User: What is the target, and where does the binder sit?

Advisor: It is bacterial D-aminoacyl-tRNA deacylase, which removes D-amino acids from tRNA. The site spans exposed strands, neighbouring loops and an acidic helix face. All structures and binding changes here come from computation, with nothing measured.

User: Here is the target: MKLCIQRVSSAFVRVKGETVSEIGKGLLILFGAEKGDQEEFISFLAKKACNLRVFEDENGKMSFSVKDIDGSVITVSQFTLAADCRKGLRPDFGNALEPELAEKYYEKFADLCRTELGADKVGTGIFRAEMEVGLVNDGPVTIILEKSIQGR

And the starting minibinder, our first baseline: GEEERDAARLLELLSKDPESLTPEEVDEIAALVERLQGGKAIAAARGDYLYIVAPASKLKITVAEVLEALKSKYDVRVERQPSGKRVVIIIRKR

This is the structural model for those sequences.
């Protein structure tokens, strides 16, 4: 299970030209479920993402989480995070979790983020929709988190 | 009244399987939601589900009653967005 986390001064999701979700200071989180992922990985990563200290204090040190600053997140399901590009130039998505279960895991991830931050602090994309995802990366700061049976 | 007629038509359309909706019916869903919620809405069917993006800081009672009636046959999710301007409604056949 993989997260791509970007610190943002603003972010949005649009579908068919209409804004679905928009935030100011916070995080944009791309979520990718993989084959063999367990439900406990969802709670581990949701808690870690919401408490990850990537916001700077008055001295420029990364001392605060998005939760500490009362910031917002947008979570976006992104199955292509499961890409295996080690063999040739065509990405292999064979390790992506099947869509029905991936949707349930994404929904649970978003719900757990709502538990951590409050419901009004968590925006979503639309599962399997074509989306325009925009952000202003604040930093920049980009962090990959992952959890697997063989990994961290 | 007119609101009641719009709500009844919306319920009729949303009671159809998402896969069976025509593009015209999906456009009608968006238009009904626009009238009932008072602002720009979109709707799209994608395989086994329908999504609606609607204006609201909260769902009006009429739209909420339609969505509640669907829960006996459909998985209905309502996701409020951080700006307070939008709600995302996802309707999927069980």

What if the binder takes four swaps: tyrosine 49 to phenylalanine, tyrosine 51 to phenylalanine, glutamine 81 to asparagine and proline 82 to serine?

Advisor: The modelled interface deteriorates sharply, leaving no reliable pose. In the baseline, Tyr49 hydrogen-bonds to the target's Phe127 backbone, Tyr51 rests on its Val15, Ile126 and Ala129, Gln81 bonds to its Ser21 and Thr124, and Pro82 lies against its Ile23, Val122 and Gly123. No single swap can be blamed.

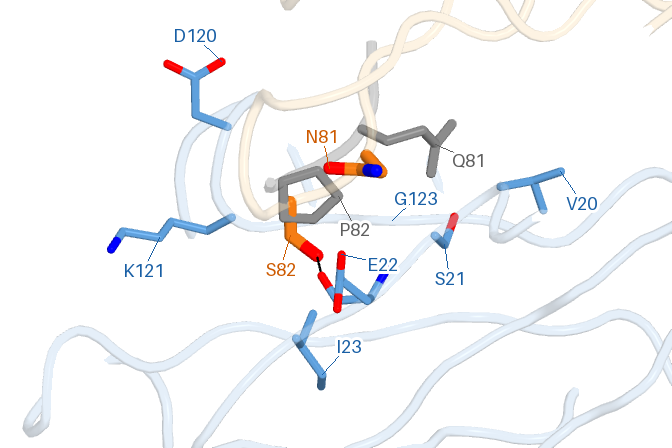
Proline 82 to serine and glutamine 81 to asparagine near target Ser21, Ile23 and Gly123, with old side chains gray, new ones orange and target residues blue. In every panel, a dashed line is a polar contact in that particular model; the discussion ignores those that don't recur across predictions.

User: What about arginine 77 to lysine?

Advisor: This mutant is predicted to bind far more weakly and has no dependable placement. Arg77, on the binder's third strand, forms salt bridges with target Glu107 and Asp111. Lysine keeps the charge, so arginine's reach and broad, forked tip probably matter.

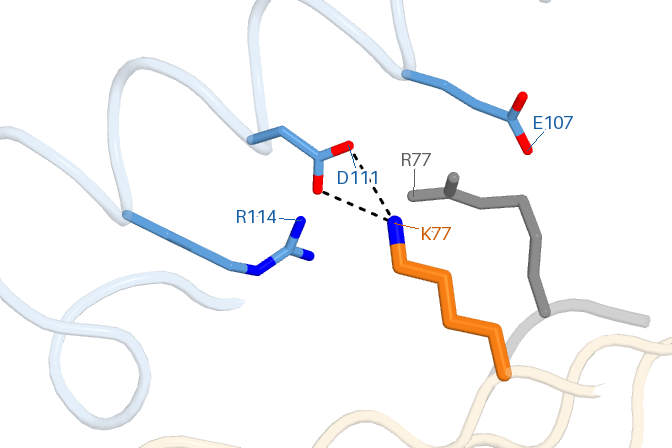
Arginine 77 to lysine beside target Glu107, Asp111 and Arg114.

User: Alanine 43 to aspartate, tyrosine 51 to histidine, valine 53 to leucine and glutamate 79 to alanine?

Advisor: The modelled interface deteriorates badly, and the pose becomes uncertain. These strand swaps alter Ala43 near target Lys16, Tyr51's hydrophobic contacts, Val53 against target Val20, and Glu79's hydrogen bond to target Thr124. Their effects cannot be separated.

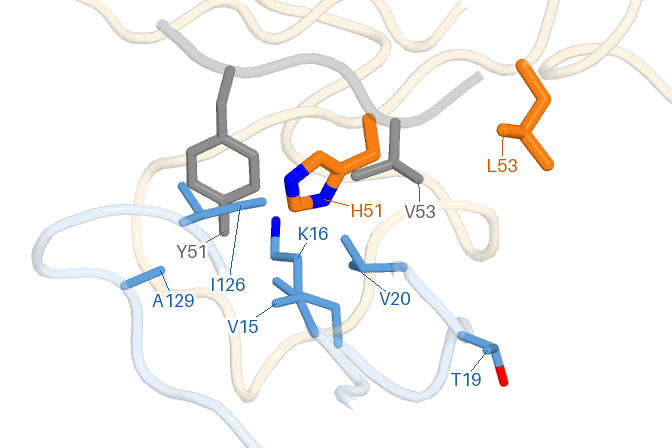
Tyrosine 51 to histidine and valine 53 to leucine, overlaid on the earlier pose near target Val15, Val20 and Ile126.

User: Tyrosine 49 to arginine, with serine 83 to proline?

Advisor: The modelled interface improves, making this the baseline. On the second strand, Arg49 trades tyrosine's backbone bond for salt bridges with target Glu103 and Glu107. Pro83 touches target Glu22 as serine did, and may stiffen the loop, where Pro82 gains a backbone hydrogen bond to Glu22. Binder Tyr51 now bonds to target Glu103, while Arg92 loses that partner. Either swap could be responsible.

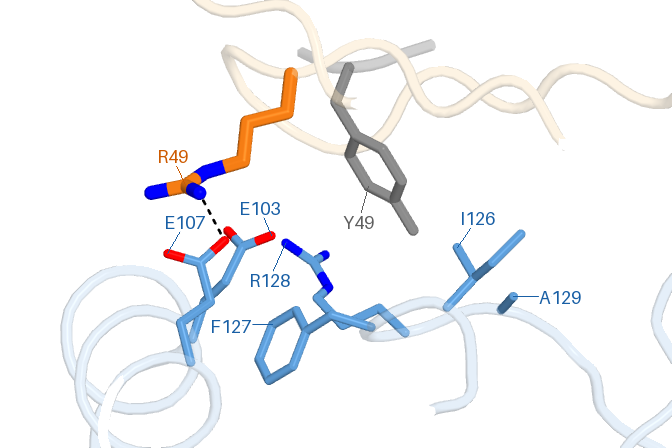
Tyrosine 49 to arginine near target Glu103, Glu107 and Phe127.

User: Arginine 46 to valine?

Advisor: Predicted binding is essentially unchanged, so the baseline stays. Arg46, on the first strand, now only grazes target Phe127, Arg128 and Ala129. Valine leans on Arg128, apparently to little effect.

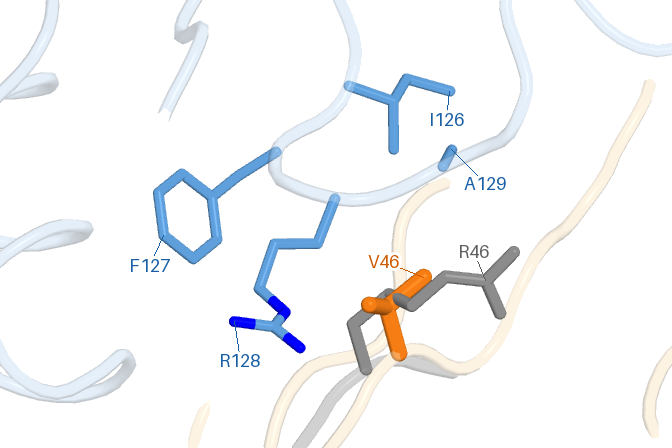
Arginine 46 to valine beside target Phe127, Arg128 and Ala129.

User: Tyrosine 51 to aspartate?

Advisor: The modelled interface holds level, and Tyr51 stays. Its bond to target Glu103 and contact with Ile126 give way to an aspartate bond with the target's Phe127 backbone. Binder Arg92 regains its salt bridge with Glu103, which may compensate.

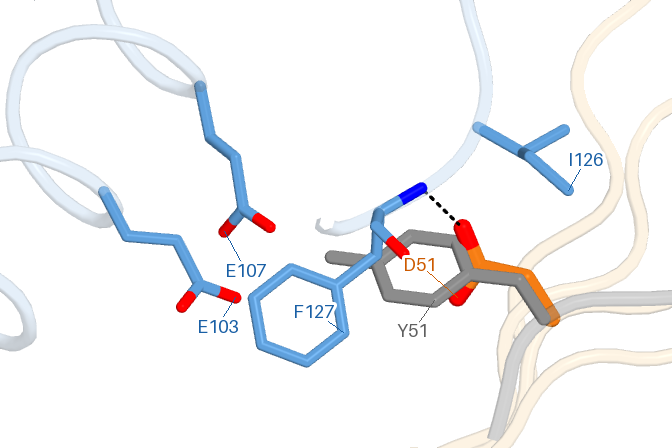
Tyrosine 51 to aspartate near target Glu103, Ile126 and Phe127.

User: Proline 82 to leucine?

Advisor: Predicted binding is much weaker, with no trustworthy pose. Pro82 nestles against target Ile23, Val122 and Gly123 while bonding to the Glu22 backbone. Leucine is hydrophobic too, which suggests that proline's compact ring and restrained backbone are what count.

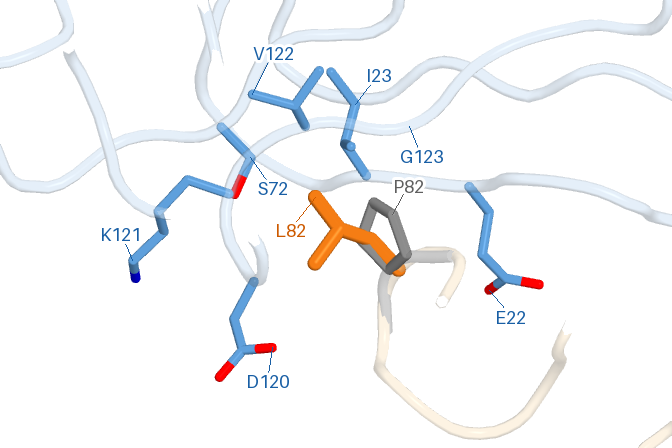
Proline 82 to leucine among target Glu22, Ile23, Val122 and Gly123.

User: Arginine 46 to glutamine, plus glutamate 79 to phenylalanine?

Advisor: The modelled interface is about as good as before, so neither is kept. Gln46, like arginine, merely skims the target loop around Arg128. Phe79 keeps contact with target Arg114, giving up glutamate's salt bridge there but also removing a negative charge near target Asp111. Those effects may cancel.

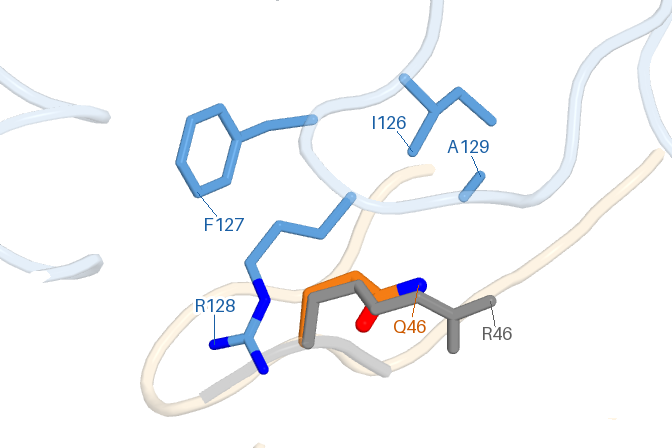
Arginine 46 to glutamine near target Ile126, Phe127, Arg128 and Ala129.

User: Arginine 49 to alanine?

Advisor: Predicted binding hardly moves, and Arg49 stays. Alanine loses the salt bridges with target Glu103 and Glu107 and makes no lasting contact, but binder Arg92 pairs with Glu103 instead. Arg49's bridges therefore look dispensable, perhaps because another arginine can step in.

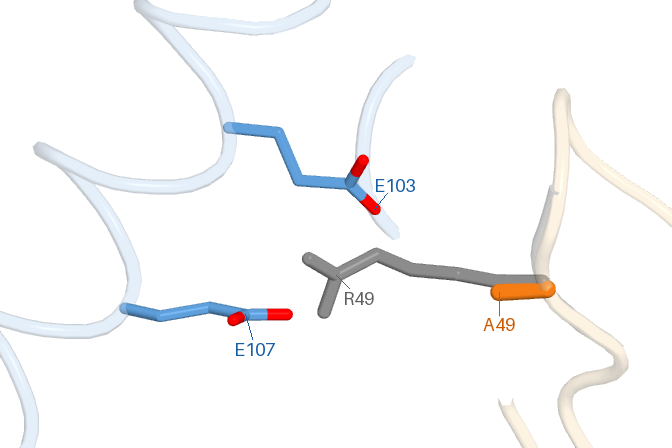
Arginine 49 to alanine facing target Glu103 and Glu107.

User: Alanine 44 to methionine, arginine 46 to glutamine, glutamate 79 to phenylalanine and isoleucine 90 to valine?

Advisor: This mutant is predicted to bind more tightly and becomes the baseline. On the first strand, Met44 reaches target Lys16, Ile126 and Ala129, where alanine made no steady contact. Gln46 stays peripheral, Phe79 lies against target Arg114, and Val90, like isoleucine, only brushes target Glu107. The swaps at 46 and 79 were neutral as a pair, so methionine's added packing is a plausible explanation, though it is never tested alone.

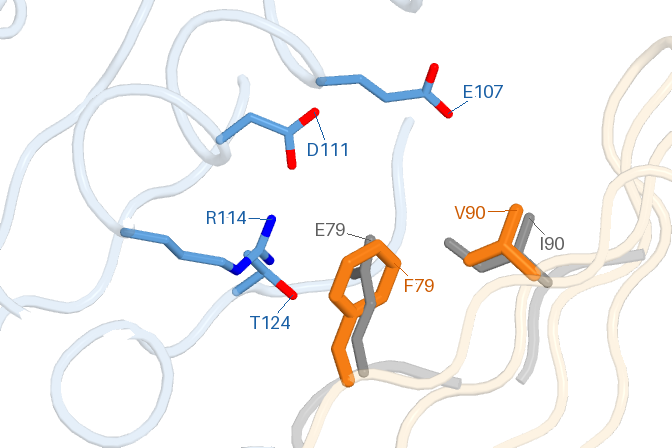
Glutamate 79 to phenylalanine and isoleucine 90 to valine near target Glu107, Asp111 and Arg114.

User: Lysine 40 to arginine, with glutamine 81 to phenylalanine?

Advisor: The modelled interface deteriorates greatly. Arg40 adds a salt bridge to its existing contact with target Glu18. Phe81 spreads over target Ser21, Ile23 and Asp120 through Gly123, but cannot make glutamine's hydrogen bonds to Thr124. Neighbouring Pro82 also loses its backbone bond to target Glu22. Disruption of this binder loop is the likelier cause.

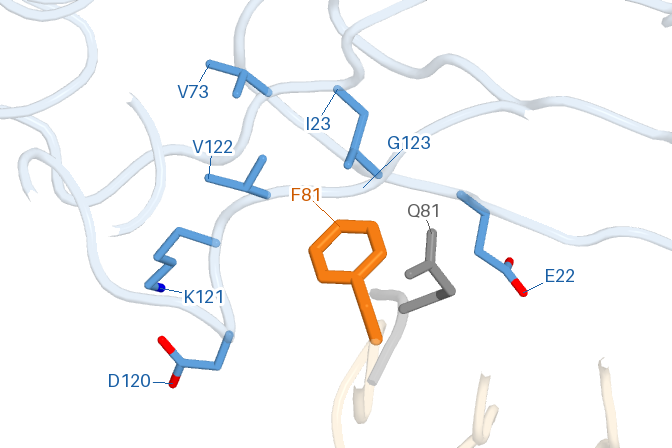
Glutamine 81 to phenylalanine near target Ile23, Asp120, Val122 and Gly123.

User: Valine 53 to tyrosine?

Advisor: The mutant is predicted to bind more weakly. Val53, on the second strand, lightly touches target Val20 and Ile126. Tyrosine presses on Val20 and Met44 gains contacts, but binder Lys40 leaves target Glu18, and Ile42 leaves target Val15 and Lys16. The bulky ring may displace that edge of the binder.

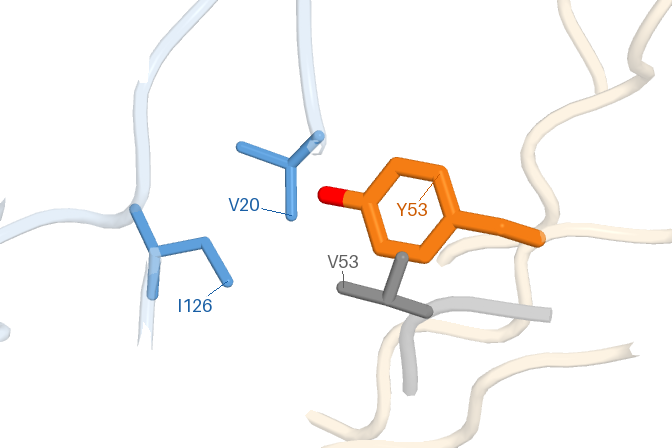
Valine 53 to tyrosine beside target Val20 and Ile126.

User: Methionine 44 to arginine, glutamine 46 to glutamate, glutamine 81 to phenylalanine and valine 88 to alanine?

Advisor: Far weaker binding is predicted, without a convincing pose. Arg44 brings positive charge where methionine met target Lys16 and Ile126, and Phe81 again removes the side chain that bonds to target Thr124. Gln46 and Val88 had only faint contacts, but the culprit remains unresolved.

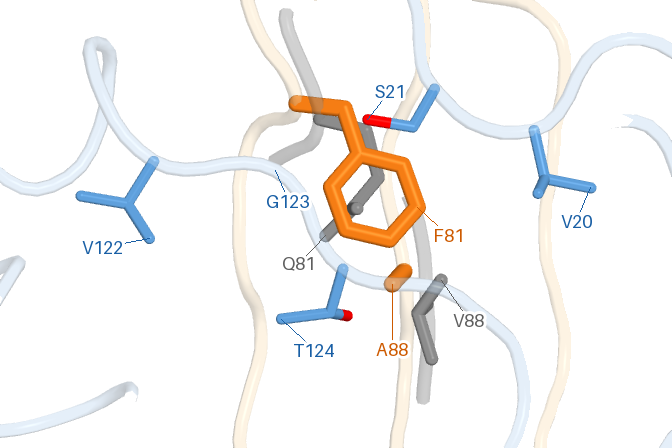
Glutamine 81 to phenylalanine and valine 88 to alanine near target Val20, Ser21 and Thr124.

User: Valine 88 to leucine?

Advisor: The modelled interface improves, giving a new baseline. On the fourth strand, valine grazed target Val20, while leucine grazes Thr124 and Gly125. Such light contacts explain little. Binder Gln81 gains a hydrogen bond to the target's Val20 backbone, so the benefit may be indirect.

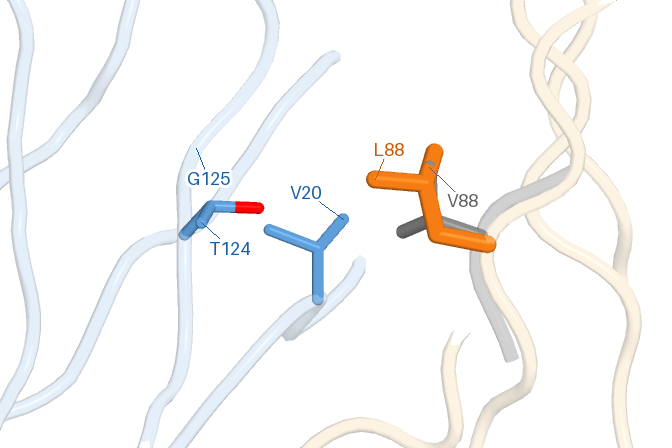
Valine 88 to leucine near target Val20, Thr124 and Gly125.

User: Arginine 49 to glutamate, with glutamine 81 to glutamate?

Advisor: Predicted binding weakens severely. Glu49 puts negative charge beside target Glu103 and Glu107, replacing attraction with likely repulsion. Glu81 bonds to target Ser21 and the Thr124 backbone, but loses the bonds to Val20's backbone and Thr124's side chain. Both swaps may contribute.

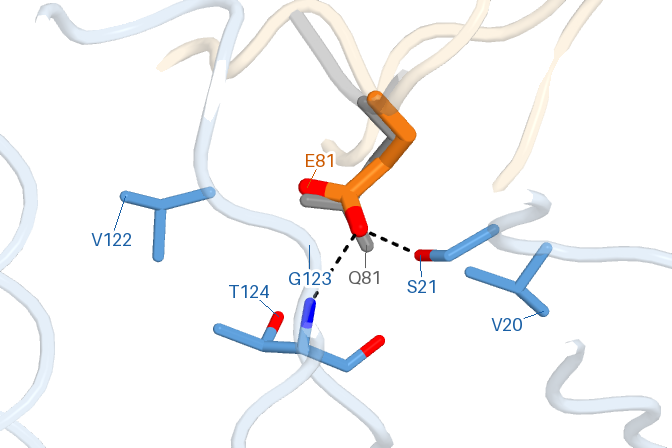
Glutamine 81 to glutamate near target Val20, Ser21 and Thr124.

User: Proline 82 to asparagine?

Advisor: The modelled interface deteriorates markedly. Asn82 keeps the backbone bond to target Glu22 and the contact with Ile23, but shifts from Val122 and Gly123 toward Asp120, Lys121 and Ser72. Binder Arg86 also loses its salt bridge with target Glu18. As with leucine, losing proline's shape seems costly.

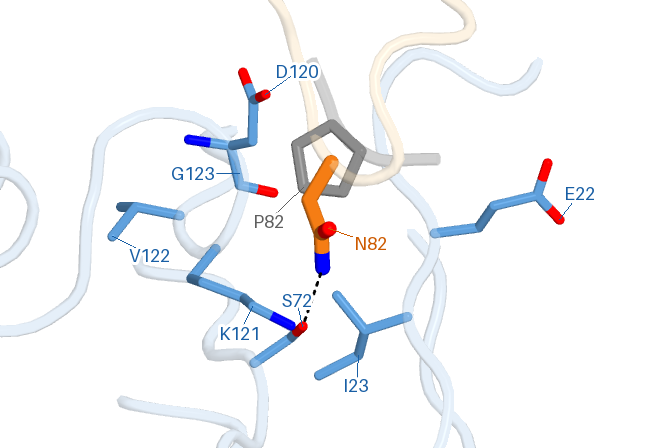
Proline 82 to asparagine among target Ile23, Ser72, Asp120 and Val122.

User: Which design comes out best?

Advisor: The Leu88 mutant, which also carries Met44, Gln46, Arg49, Phe79, Pro83 and Val90. It is predicted to bind far more tightly than the start, with a confidently modelled interface.

Its sequence is: GEEERDAARLLELLSKDPESLTPEEVDEIAALVERLQGGKAIAMAQGDRLYIVAPASKLKITVAEVLEALKSKYDVRVFRQPPGKRVLIVIRKR

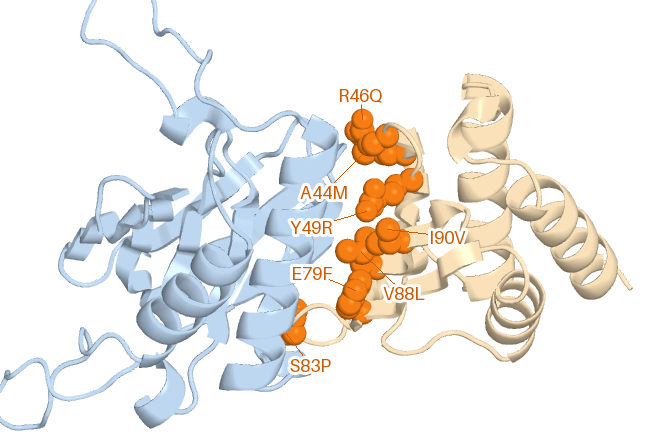
The final complex, with the target pale blue, the binder pale orange and side chains differing from the start as orange spheres.

User: What does this target want from a binder?

Advisor: The predictions most clearly favor proline at binder position 82, against target Ile23, Val122 and Gly123, and arginine at 77, facing target Asp111. Gln81's neutral amide, bonding to target Val20 and Thr124, also looks important, although it is only ever swapped in combination.

Moderately sized hydrophobic side chains suit the target's Val15, Val20 and Ile126 surface and its surroundings: valine at 53, leucine at 88 and probably methionine at 44. Arg49 complements the acidic helix but is replaceable, and positions 46 and 51 tolerate some change.

The predictions argue against replacing Pro82, using lysine at 77 or adding a bulky ring at 53. Less certainly, they disfavor phenylalanine at 81 and negative charge at 49, beside target Glu103 and Glu107.